Student: The target is acyl carrier protein from Falseniella ignava: MNENSETYTVVRDMIVERFGVEEEKVAPSMTFDDLGADSLDVVELVMDIEDRFDIQFDDDRIGELNNIADAIDYIEELKGA

The starting antibody Fv is: VH: QVQLVQSGAEVKKPGSSVKVSCKASGGSFRYSAVSWVRQAPGQGLEWMGWIFPSKGDTNYAQKFQGRVIITADESSNTAYMELNSLKSEDTAVYYCAKSVLFYFPGISRPSPIIGLIWGQGTMVTVSS VL: DIVLTQTPLSLPVSLGDQASISCRSSQSLLNSNGDNVLHWYLQKPGQSPKLLIYKASRRLSGVPDRFSGSGSGTDFTLKISRVEAEDLGVYFCSQSLEYYPVTFGAGTKLELK

Tutor: Every structure and outcome here comes from computer prediction rather than laboratory measurement.

Student: Numbering each chain sequentially, what happens with heavy-chain p.Val100Ala + p.Leu101Arg + light-chain p.Leu60Ser?

Tutor: The variant ranks better and becomes the baseline. In CDR-H3, Ala100 keeps target Val43 and adds Leu40. Arg101 trades leucine's packing against target Val43 and Ile62 for a salt bridge to Asp59 and a backbone hydrogen bond to Ser39. Light-chain Ser60 hydrogen-bonds to target Glu44, where leucine had no steady partner. Polar groups plausibly suit this acidic surface, but no single swap can take the credit.

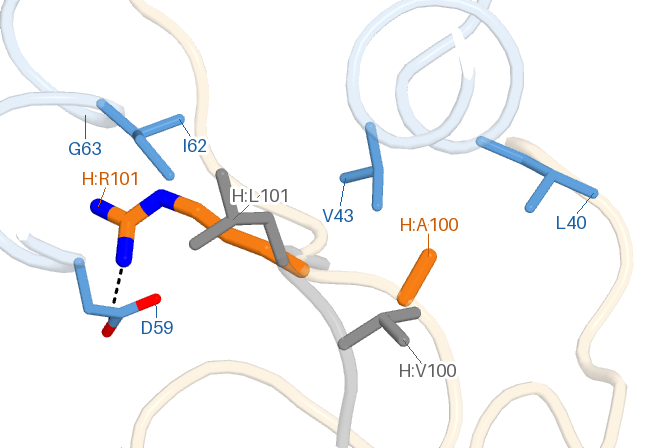
Heavy-chain p.Val100Ala + p.Leu101Arg, old side chains gray and new orange, with target Leu40, Val43, Asp59, Ile62 and Gly63 in blue. In every panel, a dashed line is a polar contact in that particular model; the text counts only contacts that most of the models share.

Student: What about heavy-chain p.Ser111Tyr?

Tutor: It ranks worse. This CDR-H3 serine touches target Asp38 and Leu40 and hydrogen-bonds to Ser39. Tyrosine makes a backbone bond to Ser39 but loses Leu40, and heavy-chain Arg109 lets go of target Asp33. The ring may be too bulky here.

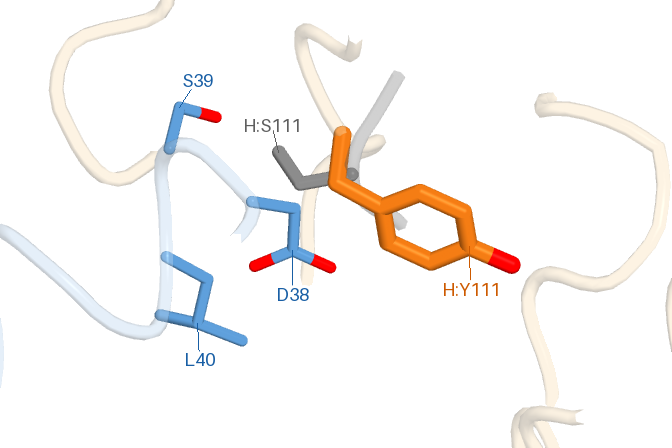
Heavy-chain p.Ser111Tyr beside target Asp38, Ser39 and Leu40.

Student: And light-chain p.Tyr54Leu, in the framework?

Tutor: That ranks far worse. Tyrosine hydrogen-bonds to target Arg18 and Asp41 while resting against Leu40 and Glu44. With leucine, the complex cannot be modelled reliably, probably because both ring and hydroxyl are gone.

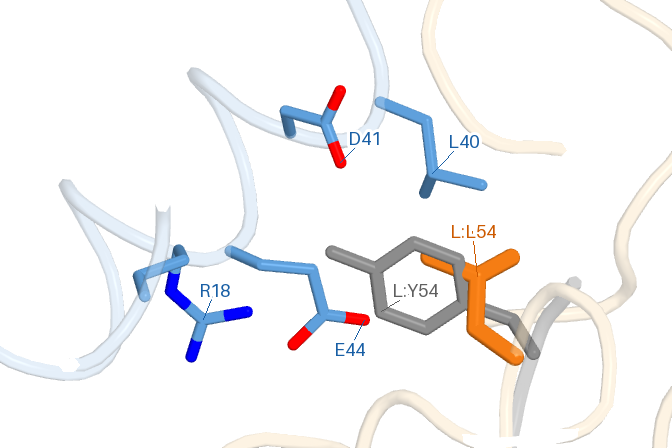
Light-chain p.Tyr54Leu laid onto the earlier pose, with target Arg18, Leu40, Asp41 and Glu44.

Student: What does the reversal, heavy-chain p.Ala100Val, do?

Tutor: The ranking is about level, so alanine stays. Both residues contact target Leu40 and Val43, although some hydrogen bonds elsewhere in the loop disappear with valine. The earlier gain therefore probably owes more to the other swaps.

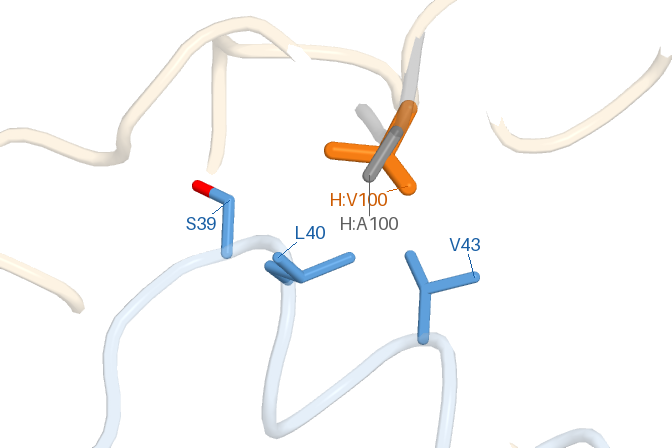
Heavy-chain p.Ala100Val near target Ser39, Leu40 and Val43.

Student: How does light-chain p.Ser60Lys fare?

Tutor: It ranks far worse. Serine in CDR-L2 hydrogen-bonds to target Glu44, and lysine might seem a natural partner for that acid. Yet no dependable arrangement emerges, so contacts cannot explain the drop.

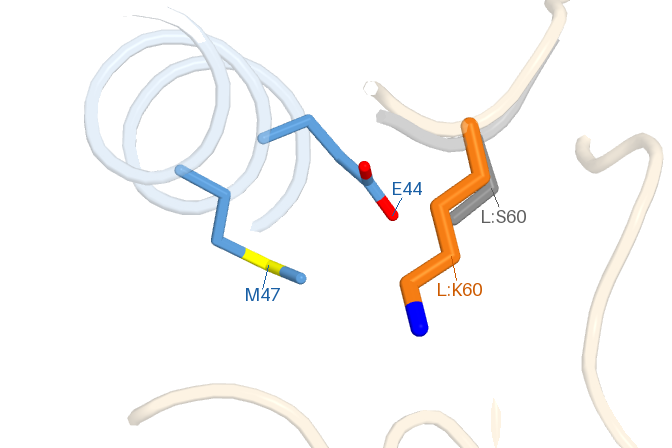
Light-chain p.Ser60Lys placed on the earlier pose, with target Glu44 and Met47.

Student: What of heavy-chain p.Ile114Val?

Tutor: This ranks better and joins the baseline. Either side chain rests against target Leu40, while heavy-chain Arg109 shifts its bonding from target Asp33 to the Gly36 backbone. The smaller valine may let CDR-H3 settle differently, but the cause is unclear.

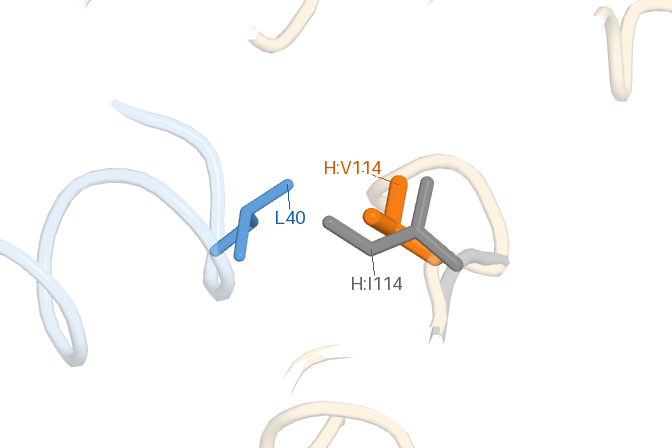
Heavy-chain p.Ile114Val next to target Leu40.

Student: And heavy-chain p.Arg109Pro?

Tutor: Proline ranks far worse. Arginine's hydrogen bond to the target Gly36 backbone gives way to glancing contact with Asp38 and Ser39. Neighbouring heavy-chain Ser108 also leaves target Asp33 for Ser39. Proline donates no hydrogen bonds and restricts the backbone, so it probably reshapes the loop.

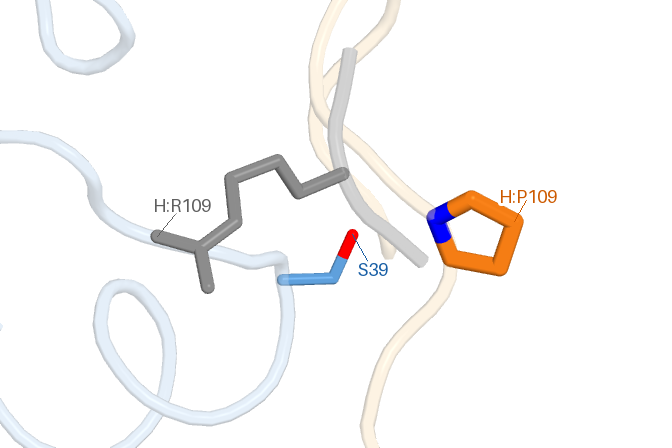
Heavy-chain p.Arg109Pro near target Ser39, with the old binder laid onto the new pose.

Student: What about heavy-chain p.Leu116Gly + light-chain p.Asp35Glu + p.Ser60Thr?

Tutor: Together they rank far worse. In the baseline, heavy-chain Leu116 touches target Met47, light-chain Asp35 sits near the like-charged target Asp38, and light-chain Ser60 bonds to target Glu44. The variant has no trustworthy placement. Glycine removes a hydrophobic side chain and glutamate keeps the negative charge, but the swaps' effects cannot be separated.

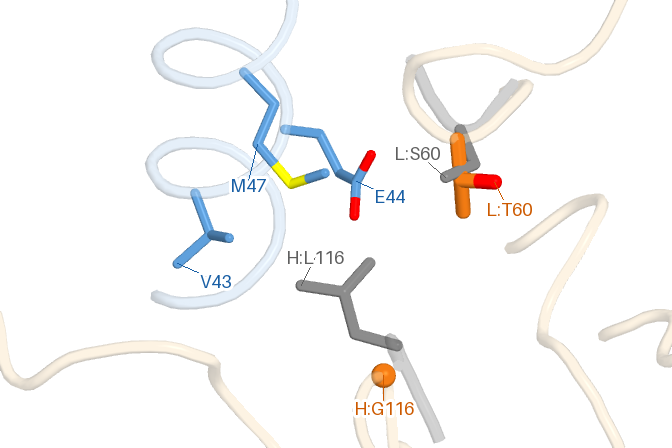
Heavy-chain p.Leu116Gly + light-chain p.Ser60Thr with target Val43, Glu44 and Met47.

Student: How about light-chain p.Ser60His?

Tutor: It ranks about the same, and serine remains. Histidine preserves the hydrogen bond to target Glu44 and adds packing against Glu44 and Met47, while heavy-chain Arg109 loses its bond to target Gly36. Being larger than serine thus seems insufficient to explain lysine's result.

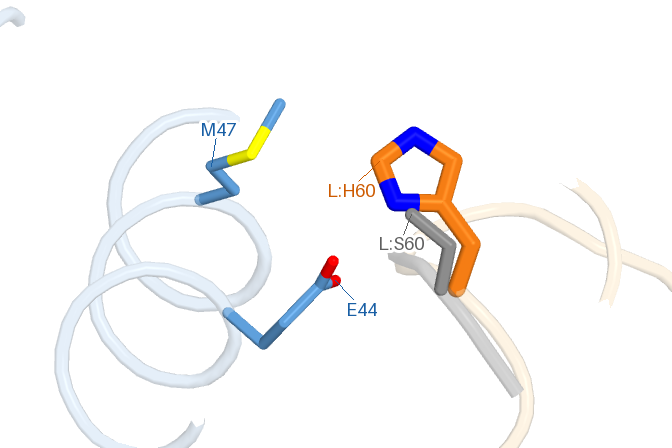
Light-chain p.Ser60His beside target Glu44 and Met47.

Student: What follows from heavy-chain p.Phe104Asn?

Tutor: A far worse ranking. The CDR-H3 phenylalanine covers target Ser39, Val42, Val43 and Ile62, a mostly hydrophobic patch. Asparagine finds no lasting contact, the binder shifts, and heavy-chain Ile107 loses target Phe32 and Asp38. The ring looks like an anchor that a small polar amide cannot replace.

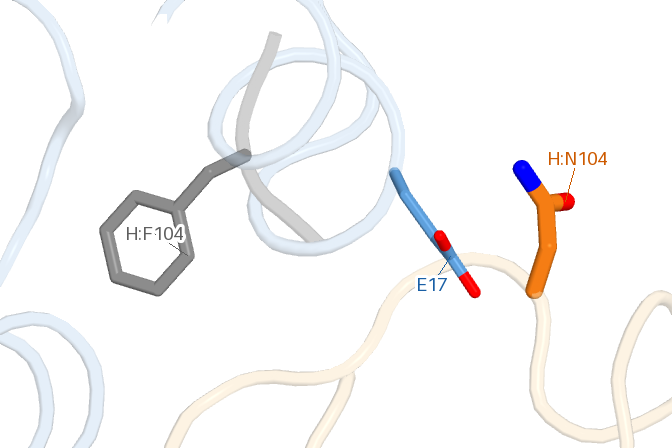
Heavy-chain p.Phe104Asn with target Glu17, the old binder superimposed on the new pose.

Student: And heavy-chain p.Phe52Ile, in CDR-H2?

Tutor: It ranks better and is carried forward. Neither residue steadily touches the target, and heavy-chain Arg101 even loses its bonds to target Ser39 and Asp59. Heavy-chain Arg109 now rests against target Gly36 instead of hydrogen-bonding to it. These contacts do not explain the gain.

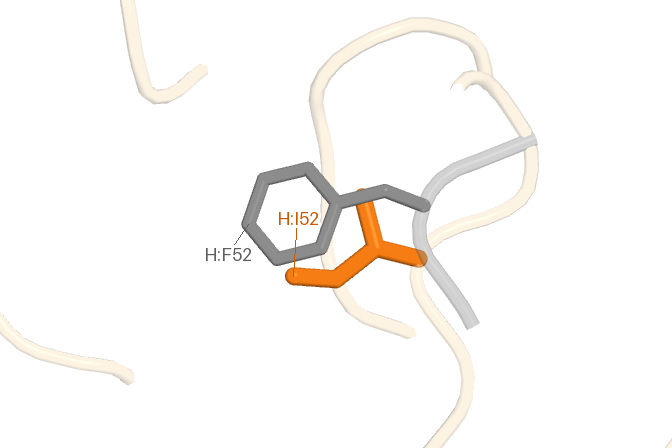
Heavy-chain p.Phe52Ile, with no target residue close enough to draw.

Student: What does heavy-chain p.Pro112Val do?

Tutor: The variant ranks far worse. Proline only grazes target Asp38 and Leu40, and valine holds neither. Nearby contacts rearrange: heavy-chain Phe102 loses its backbone bond to target Ser39, and heavy-chain Ser111 exchanges packing for hydrogen bonds. Proline's rigidity may be what holds CDR-H3 in shape.

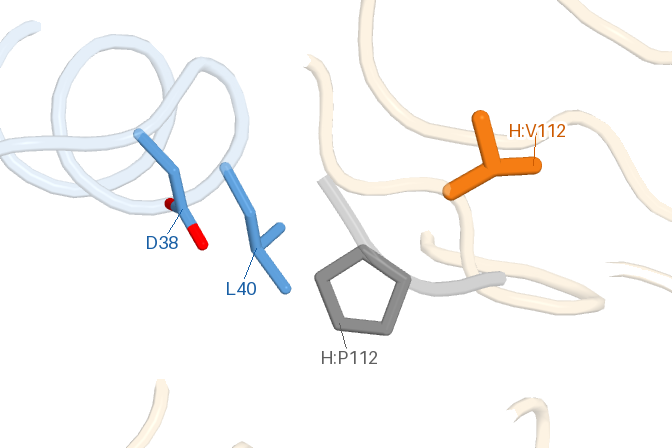
Heavy-chain p.Pro112Val near target Asp38 and Leu40.

Student: How does heavy-chain p.Ser54Ile + p.Phe102Trp + p.Ser111Gln compare?

Tutor: That combination ranks worse. Position 54 in CDR-H2 has no steady contact either way, and tryptophan retains the backbone bond to target Ser39. Glutamine keeps target Leu40, adds Asp38 and hydrogen-bonds to Ser39, which serine now only touches. Crowding at 111 would fit the tyrosine result, but this variant does not isolate it.

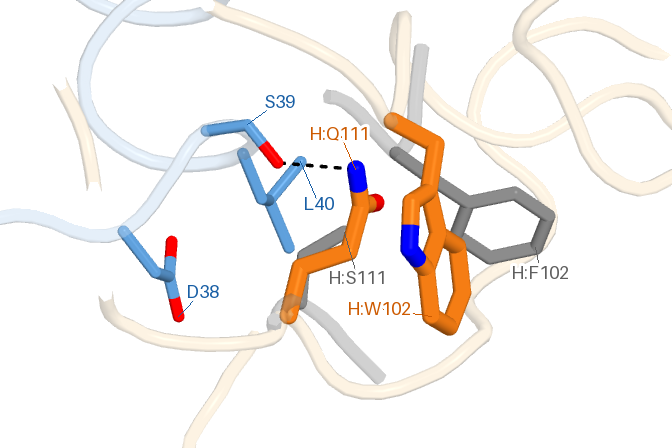
Heavy-chain p.Phe102Trp + p.Ser111Gln with target Asp38, Ser39 and Leu40.

Student: And heavy-chain p.Tyr103Ile + p.Ser108Phe + p.Leu116Phe?

Tutor: These CDR-H3 swaps rank far worse. Position 103 still just brushes target Ser39, and Phe116 extends leucine's contact with target Met47 to Leu40 and Val43. However, Phe108 forfeits serine's hydrogen bonds to target Asp33, and heavy-chain Phe102, Phe104 and Ile107 lose contacts too. Those losses may outweigh the added packing, though no one swap can be blamed.

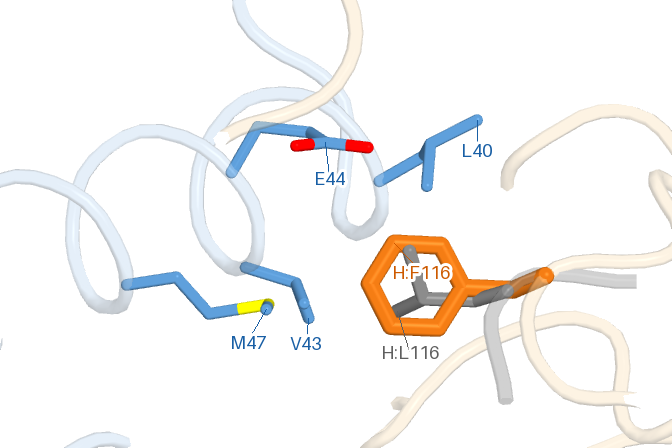
Heavy-chain p.Leu116Phe beside target Leu40, Val43, Glu44 and Met47.

Student: What about heavy-chain p.Pro105Tyr?

Tutor: Tyrosine ranks worse, so proline stays. Packing against target Gly63 becomes a hydrogen bond between backbones, and heavy-chain Arg101 regains its salt bridge to target Asp59. The extra bonds leave the decline unexplained, though lost CDR-H3 rigidity is a possibility.

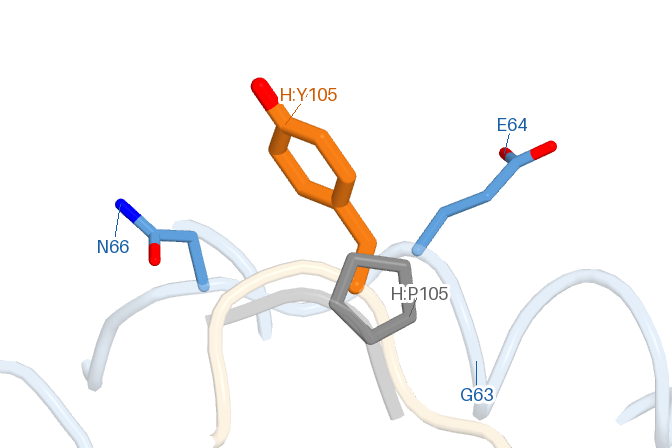
Heavy-chain p.Pro105Tyr near target Gly63, Glu64 and Asn66.

Student: Which design comes out best overall?

Tutor: The one carrying heavy-chain p.Phe52Ile + p.Val100Ala + p.Leu101Arg + p.Ile114Val + light-chain p.Leu60Ser. It ranks far better than the start, with moderate confidence in its predicted interface: VH: QVQLVQSGAEVKKPGSSVKVSCKASGGSFRYSAVSWVRQAPGQGLEWMGWIIPSKGDTNYAQKFQGRVIITADESSNTAYMELNSLKSEDTAVYYCAKSARFYFPGISRPSPIVGLIWGQGTMVTVSS VL: DIVLTQTPLSLPVSLGDQASISCRSSQSLLNSNGDNVLHWYLQKPGQSPKLLIYKASRRSSGVPDRFSGSGSGTDFTLKISRVEAEDLGVYFCSQSLEYYPVTFGAGTKLELK

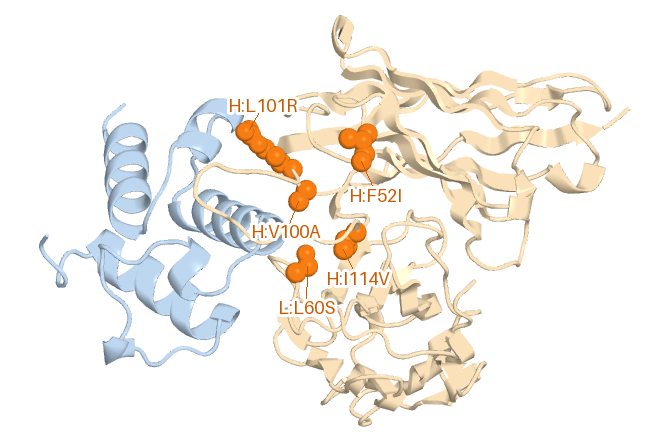
The whole final complex, target pale blue and binder pale orange, with side chains that differ from the start as orange spheres.

Student: So what does this target want from a binder?

Tutor: The predictions favor hydrophobic packing bordered by polar partners for the target's acids. On the heavy chain, that means aromatic Phe104 against target Val43 and Ile62, compact residues at 100 and 114 against target Leu40, and Ile107 and Leu116 against target Phe32 and Met47, respectively. Heavy-chain Ser108 and Arg109 supply bonds to target Asp33.

On the light chain, they favor Tyr54 for both packing and hydrogen bonding, and serine or histidine at 60 facing target Glu44. Light-chain Lys55, Arg58 and Arg59 form modelled salt bridges with target Asp38, Asp41 and Glu17, though no swap tests them.

The predictions disfavor replacing heavy-chain Phe104 or light-chain Tyr54, and putting lysine at light-chain 60. In CDR-H3, they argue against bulk at 111, adding proline at 109, or removing it from 105 or 112, where the loop's shape appears to matter more than extra contacts.